# Mutational analysis of a nanobody designed against a 2Fe-2S ferredoxin-type domain

The target is a 2Fe-2S ferredoxin-type domain-containing protein.

Target sequence: MARLIITSDDEQQEFELEDNSSIIDPCESAGIPFACTEGVCGTCVIEVLEGQDSLSDFTEEEKDFLGEPEDSIERLACQCRIKDGCVKITF

Starting nanobody, numbered sequentially along the chain: QVQLQESGGGLVQAGGSLRLSCTTSGRTDEIFVLSWFRQAPGEEREFVGAINLRRGNIYYADSVKGRFTISRDNAKNTFYLQMNSLKTEDTAVYYCAALVMSRRNGGGRNKLYWGQGTQVTVSS

Predicted structure:
């Protein structure tokens, strides 16, 4: 099982997910907007506070939209899977 | 806050062209993405195209690639959708949207703002 912690303003929500699962549903529940899920509209952009190594690799869509992984602390939530461990994000 | 106003919709025959405009106002300096969506009666809202203002990249849905072009005029705070070779399936209410990434200092968060929509009707 993996843990996803989502913070925004003074709120924190915690989700338990199966390993290698999409984070779209918990992110949407927490209030992250998803106007598309194809990685082209940018509405699901998040900032990774902890656990970047526990997220799937950047997709080509993310690299096109956000830039190379070395230069970005941001991800597109619609492109992410949580592999294992614990990930903390904000938006 | 950000306000969005679409214009340029109307009735056009198939094969024709139409240009939609979206004027942005308010705190436009925090806009990260400007996008066009459309919604036909009884269908879910569909992505049409977007521009990432940070990097300048422009993206289109497969259904409109080669026919629609996104551009903007920064001096007028206006975002355009040029629609060519229109088909009856392009009939929909078209919406512009702005994703604002607020600077975090005491409680902001990302927010998606929508315009009111403009009707495009393509007749055969």
């Amino acid at each position: 099982m993996a843990r996803l912690i989502i913070t925004s303003d003074d709120e924190q929500q915690e989700f338990e997910l199966e390993d290698n699962s999409s984070i779209i549903d918990p992110c949407e529940s927490a209030g992250i907007p998803f106007a598309c899920t194809e990685g082209v509209c940018g509405t699901c952009v998040i900032e990774v506070l902890e656990g970047q190594d526990s997220l799937s690799d950047f997709t080509e869509e993310e690299k096109d939209f956000l830039g190379e992984p070395e230069d970005s602390i941001e991800r597109l939530a619609c492109q992410c899977r949580i592999k294992d461990g614990c990930v903390k994000i904000t938006f | 806050q950000v306000q969005l106003q679409e214009s340029g919709g109307g009735l056009v025959q198939a094969g024709g062209s139409l240009r939609l405009s979206c004027t942005t106002s308010g705190r436009t300096d925090e806009i990260f993405v400007l996008s066009w969506f459309r919604q036909a009666p009884g269908e879910e809202r569909e992505f049409v195209g977007a521009i990432n203002l940070r990097r300048g990249n422009i993206y289109y849905a497969d259904s409109v690639k080669g026919r629609f072009t996104i551009s903007r005029d920064n001096a007028k705070n206006t975002f355009y959708l040029q629609m060519n070779s229109l088909k009856t399936e392009d009939t929909a209410v078209y919406y512009c949207a702005a994703l604002v990434m607020s600077r975090r200092n005491g409680g902001g968060r990302n927010k998606l703002y929508w315009g009111q929509g403009t009707q495009v009707t393509v007749s055969s």

All structures and effects are computational predictions, and none has been confirmed by experiment.

## 1. V33Y and R109M

Combining V33Y in CDR1 with R109M in CDR3 is strongly disfavored by the calculation. In the parent sequence, V33 rests against target F65 and R109 against target F91, whereas the mutant cannot be placed reliably on the target. Tyrosine may be too bulky at position 33, but the two effects cannot be separated.

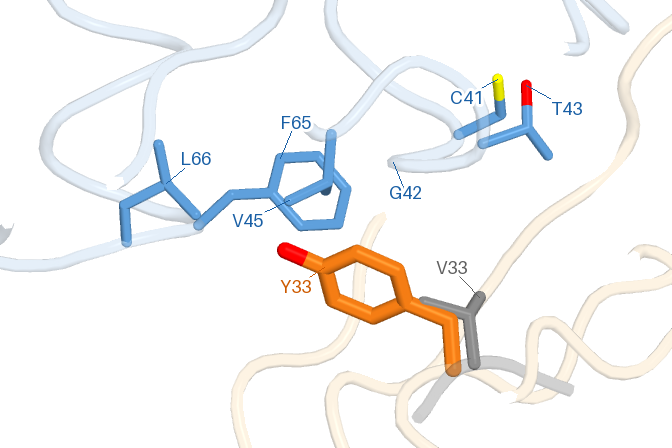
V33Y near target G42, V45 and F65, with the old side chain gray, the new one orange and target residues blue. The close-ups each come from a single predicted structure, whose polar contacts are dashed; the discussion ignores those that don't recur across predictions.

## 2. R54M and R104G

R54M with R104G is predicted to be deleterious. In CDR2, methionine cannot keep the salt bridge from R54 to target E74, while in CDR3, glycine removes only marginal contact with target D9 and F91. The lost charge pair is the likelier cause.

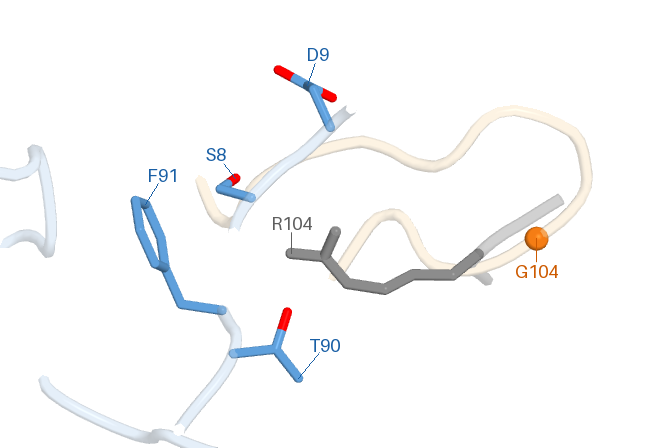
R104G near target S8, D9 and F91.

## 3. N52L

The calculation disfavors N52L in CDR2. Asparagine both packs against target F65 and hydrogen bonds to its backbone. Leucine, similar in size but nonpolar, retains only the packing, suggesting that the hydrogen bond matters.

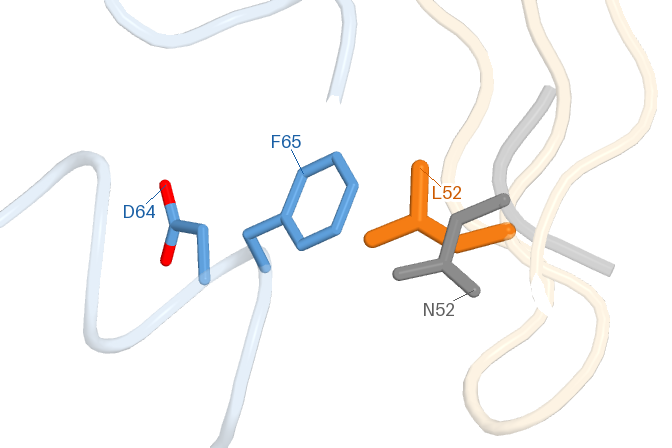
N52L beside target D64 and F65.

## 4. F32M and L99I

F32M with L99I is disfavored by the calculation. In CDR1, the F32 ring lies against target V45 and F65, whereas methionine finds no stable contact. In CDR3, I99 keeps the leucine's contact with target T43 and adds target G42. Lost aromatic packing may outweigh this gain.

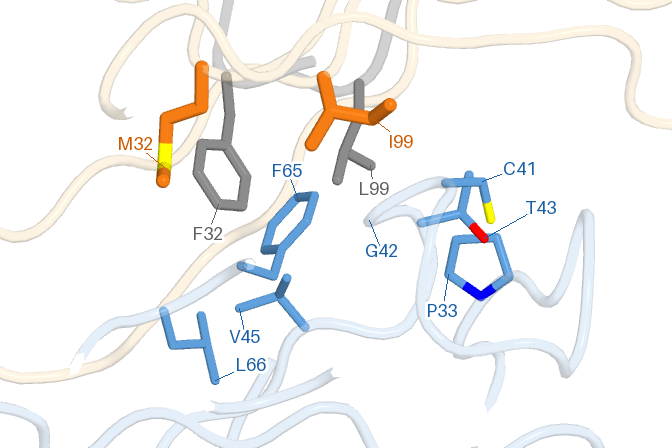
F32M and L99I near target G42, T43, V45 and F65.

## 5. R103H

R103H in CDR3 is predicted to be beneficial. Arginine has no persistent partner, while histidine hydrogen bonds to target E47 and packs against target F91. Its compact, polar ring appears to suit this mixed acidic and aromatic patch. Binder R109 also gains contacts with target S8 and D9, although binder N110 loses its bond to the target V45 backbone. R103H enters the parent sequence.

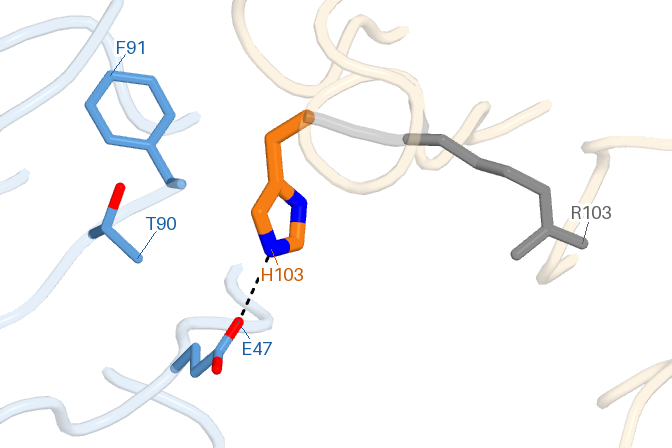
R103H near target E47 and F91, with the old binder superimposed on the new pose.

## 6. N57R and L99F

A deleterious effect is predicted for N57R with L99F. In CDR2, position 57 exchanges a hydrogen bond to the target D64 backbone for a salt bridge to that residue. F99 extends the packing from target T43 to target G42 and V45, while binder R55 loses its bond to the target F65 backbone. The larger side chains may disturb the fit of CDR2.

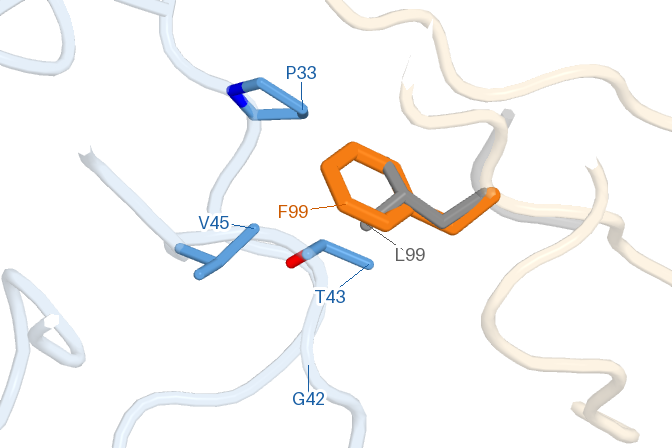
L99F near target G42, T43 and V45.

## 7. F32I and I58T

The calculation disfavors F32I with I58T. Isoleucine at 32 loses target F65 and only grazes target V45, and neither residue at CDR2 position 58 engages the target steadily. The bond from binder H103 to target E47 also disappears. Removal of the F32 ring is again a plausible cause.

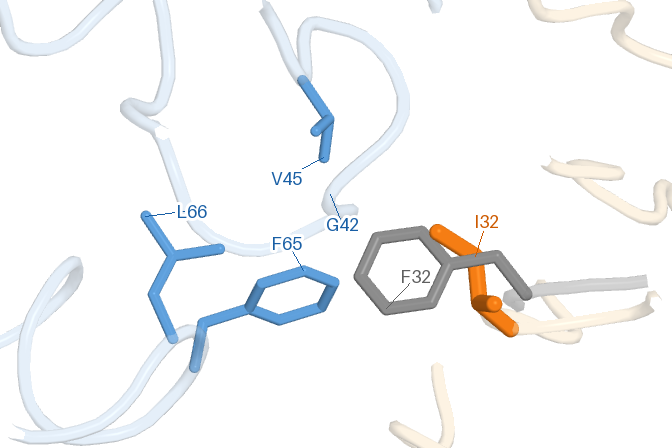
F32I near target V45 and F65.

## 8. N52V

N52V is predicted to be deleterious. Like leucine, valine preserves packing against target F65, but its side chain cannot bond to the backbone. Both replacements thus point to a need for the asparagine amide.

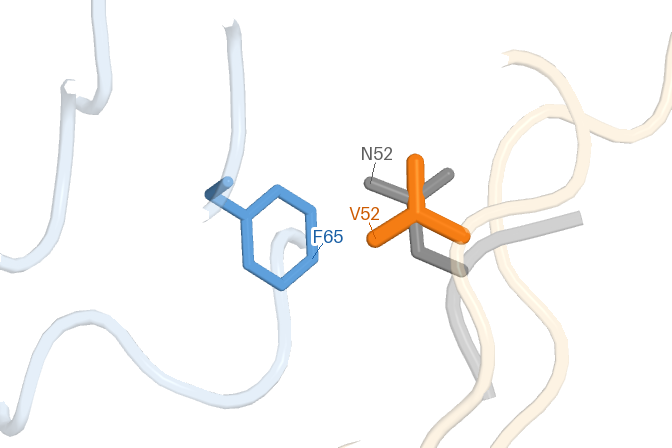
N52V beside target F65.

## 9. E30D and Y59R

E30D with Y59R is favored by the calculation. Position 30 in CDR1 has no stable contact in either form. In CDR2, R59 keeps the tyrosine's packing against target V40, D64 and F65 but lacks its hydrogen bond to target D64. Binder V33 and F37 newly reach target G42 and C41, respectively, so the benefit may be indirect. Both mutations are carried forward.

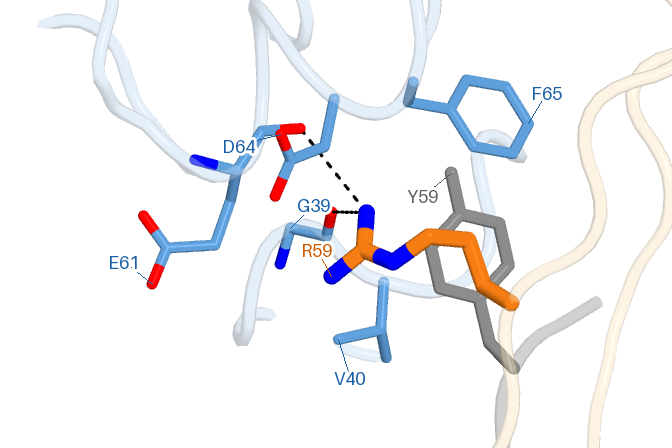
Y59R near target V40, D64 and F65.

## 10. F32V and H103V

The mutant bearing F32V and H103V is predicted to be strongly deleterious. Neither valine holds a target contact, so position 32 gives up target V45 and F65, and position 103 gives up target E47 and F91. Losing anchors in two loops at once probably accounts for the large effect.

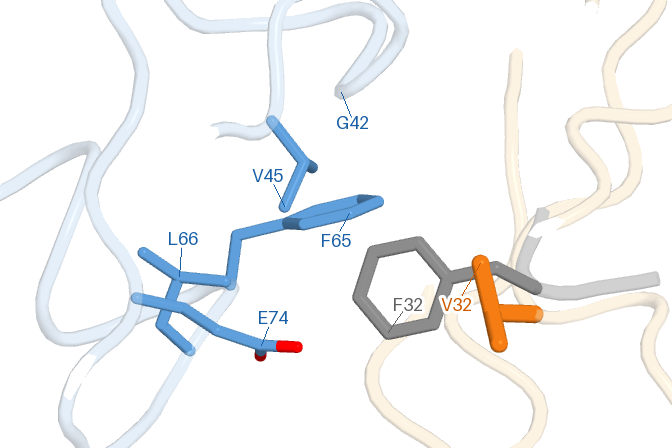
F32V near target V45, F65 and E74.

## 11. F32L

F32L alone is disfavored by the calculation. Leucine loses target F65 and merely brushes target V45. This single mutation supports the inference from the double mutants: hydrophobicity is insufficient here without the reach and flat face of the ring.

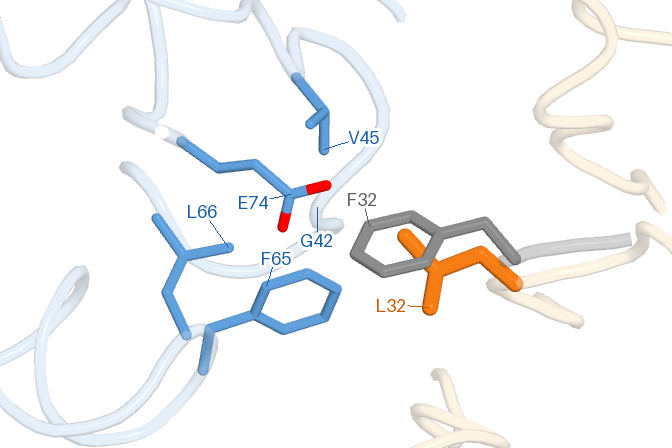
F32L near target V45, F65 and L66.

## 12. R55N and R59M

The calculation favors R55N with R59M, both in CDR2. R55 lies against target L66 and G67, whereas N55 hydrogen bonds to the backbone of target F65 and L66. M59 retains packing against target D64 and F65 but releases target V40. Binder F32 and R54 also gain packing against target E74, and R54 bonds to the target L66 backbone, suggesting a closer fit. Both mutations join the parent sequence.

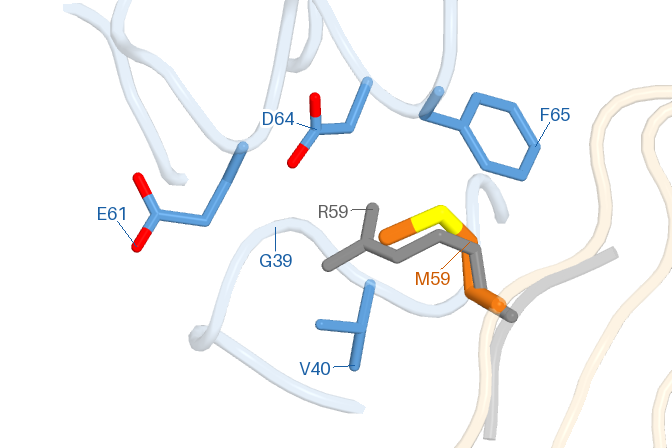
R59M near target V40, D64 and F65.

## 13. L99N

L99N is predicted to be deleterious. Asparagine keeps contact with target T43 and adds a bond to its backbone, but the binder shifts. Binder F32 loses target F65 and E74, and binder R54 loses its bond to target L66. The new polar contact apparently fails to compensate.

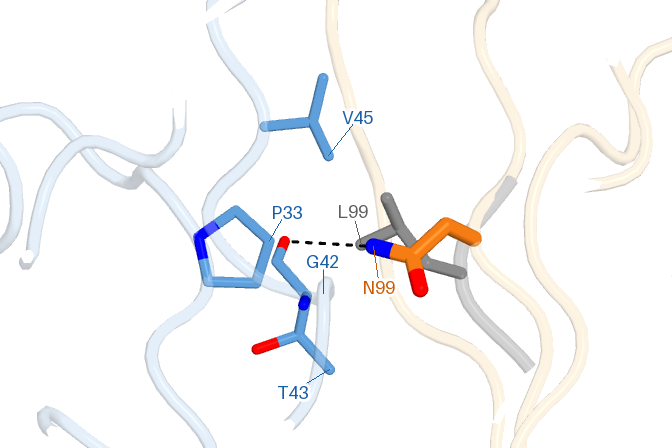
L99N near target P33, G42 and T43.

## 14. G108V and N110Y

The CDR3 pair G108V and N110Y is strongly disfavored by the calculation. Position 108 remains a marginal contact. Y110 still meets target F91 but replaces a bond to the target V45 backbone with packing on that residue and a bond to target E74. Binder F32 and R54 lose contacts, so the added bulk may unseat the other loops.

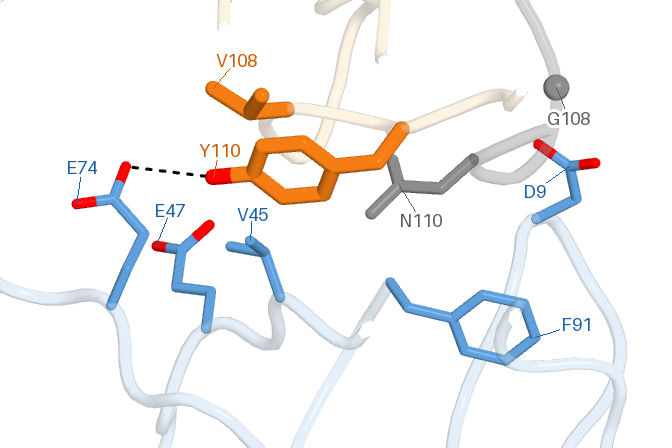
G108V and N110Y near target V45, E47, E74 and F91.

## 15. N57S and N110T

N57S with N110T is predicted to be neutral. S57 keeps the bond to the target D64 backbone and packs against target F65 instead of bonding to it. T110 loses the bond to target V45, retains target F91 and adds target P33. These small polar residues seem to balance losses with gains, and the parent sequence is unchanged.

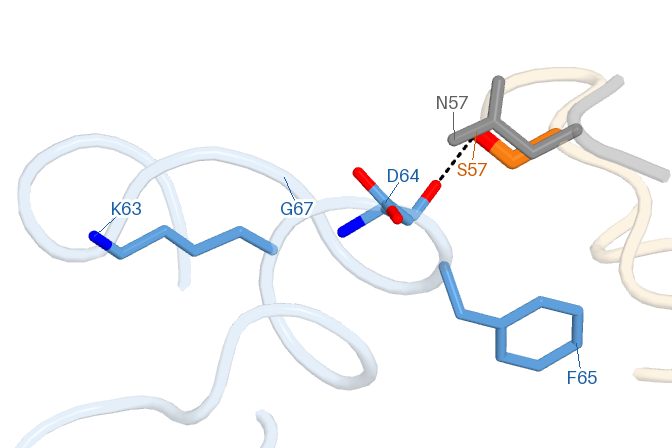
N57S beside target D64 and F65.

## 16. M59Y

The calculation strongly disfavors M59Y, a return to the starting residue. Both side chains pack against target D64 and F65, so local contacts do not explain the result. Binder F32 and R54 lose packing against target E74, and R54 loses its bond to target L66. The rigid ring may prevent an arrangement that flexible methionine allows.

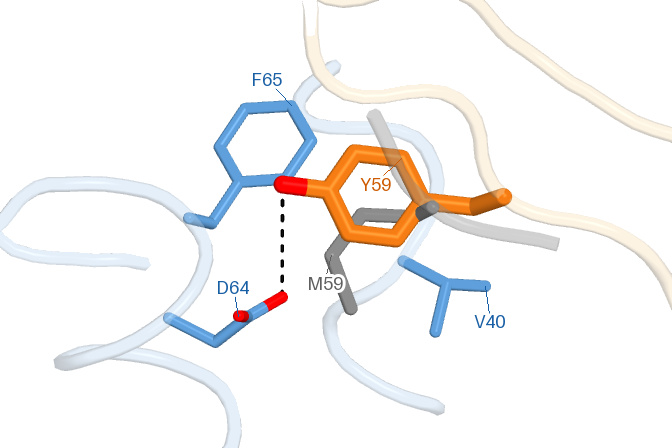
M59Y near target V40, D64 and F65.

## 17. N55R and R109G

A neutral effect is predicted for N55R with R109G. R55 trades bonds to the target backbone for packing against target L66 and G67. G109 gives up target A30 and F91, but the binder backbone at 109 and 108 now bonds to target S8 and D9, respectively. These gains may offset the losses, and the parent sequence is retained.

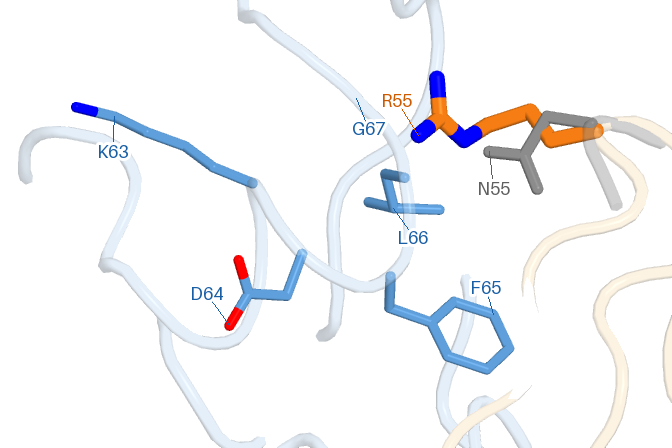
N55R near target F65, L66 and G67.

## 18. L99V

L99V is predicted to be deleterious. Valine still touches target T43, yet binder F32 and R54 lose packing against target E74, and R54 loses its bond to target L66. The shorter, branched side chain may seat the binder differently.

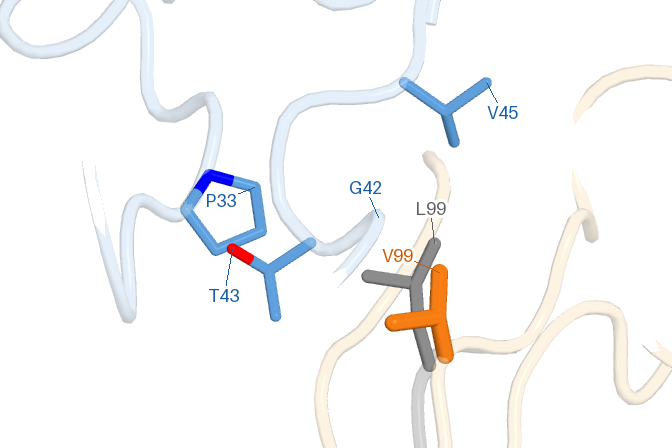
L99V near target P33, G42 and T43.

## Final design and target preferences

The best design carries E30D, R55N, Y59M and R103H. It is strongly favored by the calculation over the starting nanobody, and its interface is predicted with confidence.

Final sequence: QVQLQESGGGLVQAGGSLRLSCTTSGRTDDIFVLSWFRQAPGEEREFVGAINLRNGNIMYADSVKGRFTISRDNAKNTFYLQMNSLKTEDTAVYYCAALVMSHRNGGGRNKLYWGQGTQVTVSS

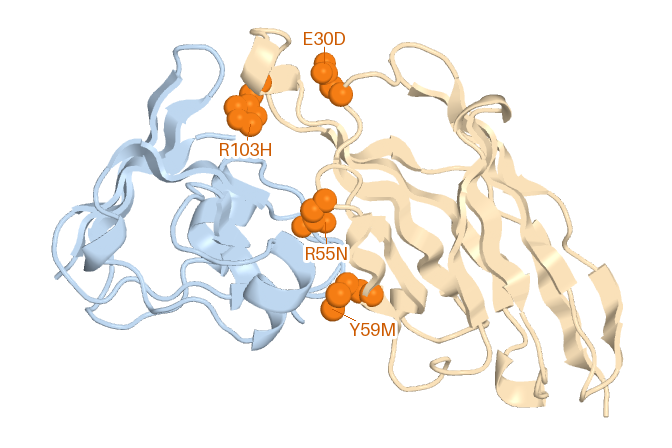
The final complex, with the target pale blue, the binder pale orange and side chains that differ from the start as orange spheres.

The predictions favor a binder that packs around target F65 and V45 while hydrogen bonding to the target backbone from D64 to L66. On the binder, this means phenylalanine at 32, asparagine at 52 and methionine rather than tyrosine at 59. Asparagines at 55 and 57 supply further bonds, although R55 and S57 are each tolerated in a double mutant.

The calculation also favors histidine at 103 against target E47 and F91, leucine at 99 against target T43, and probably arginine at 54 opposite target E74. Binder framework residues F37, F47 and W114, which are not varied, cover target A35, V40 and C41.

The changes predicted to be best avoided are aliphatic residues at 32 or 52, replacement of L99 and, on evidence from double mutants only, added bulk at 33, 57, 108 or 110. An extra local contact tends to bring no predicted benefit when existing contacts with target F65, L66 and E74 are lost.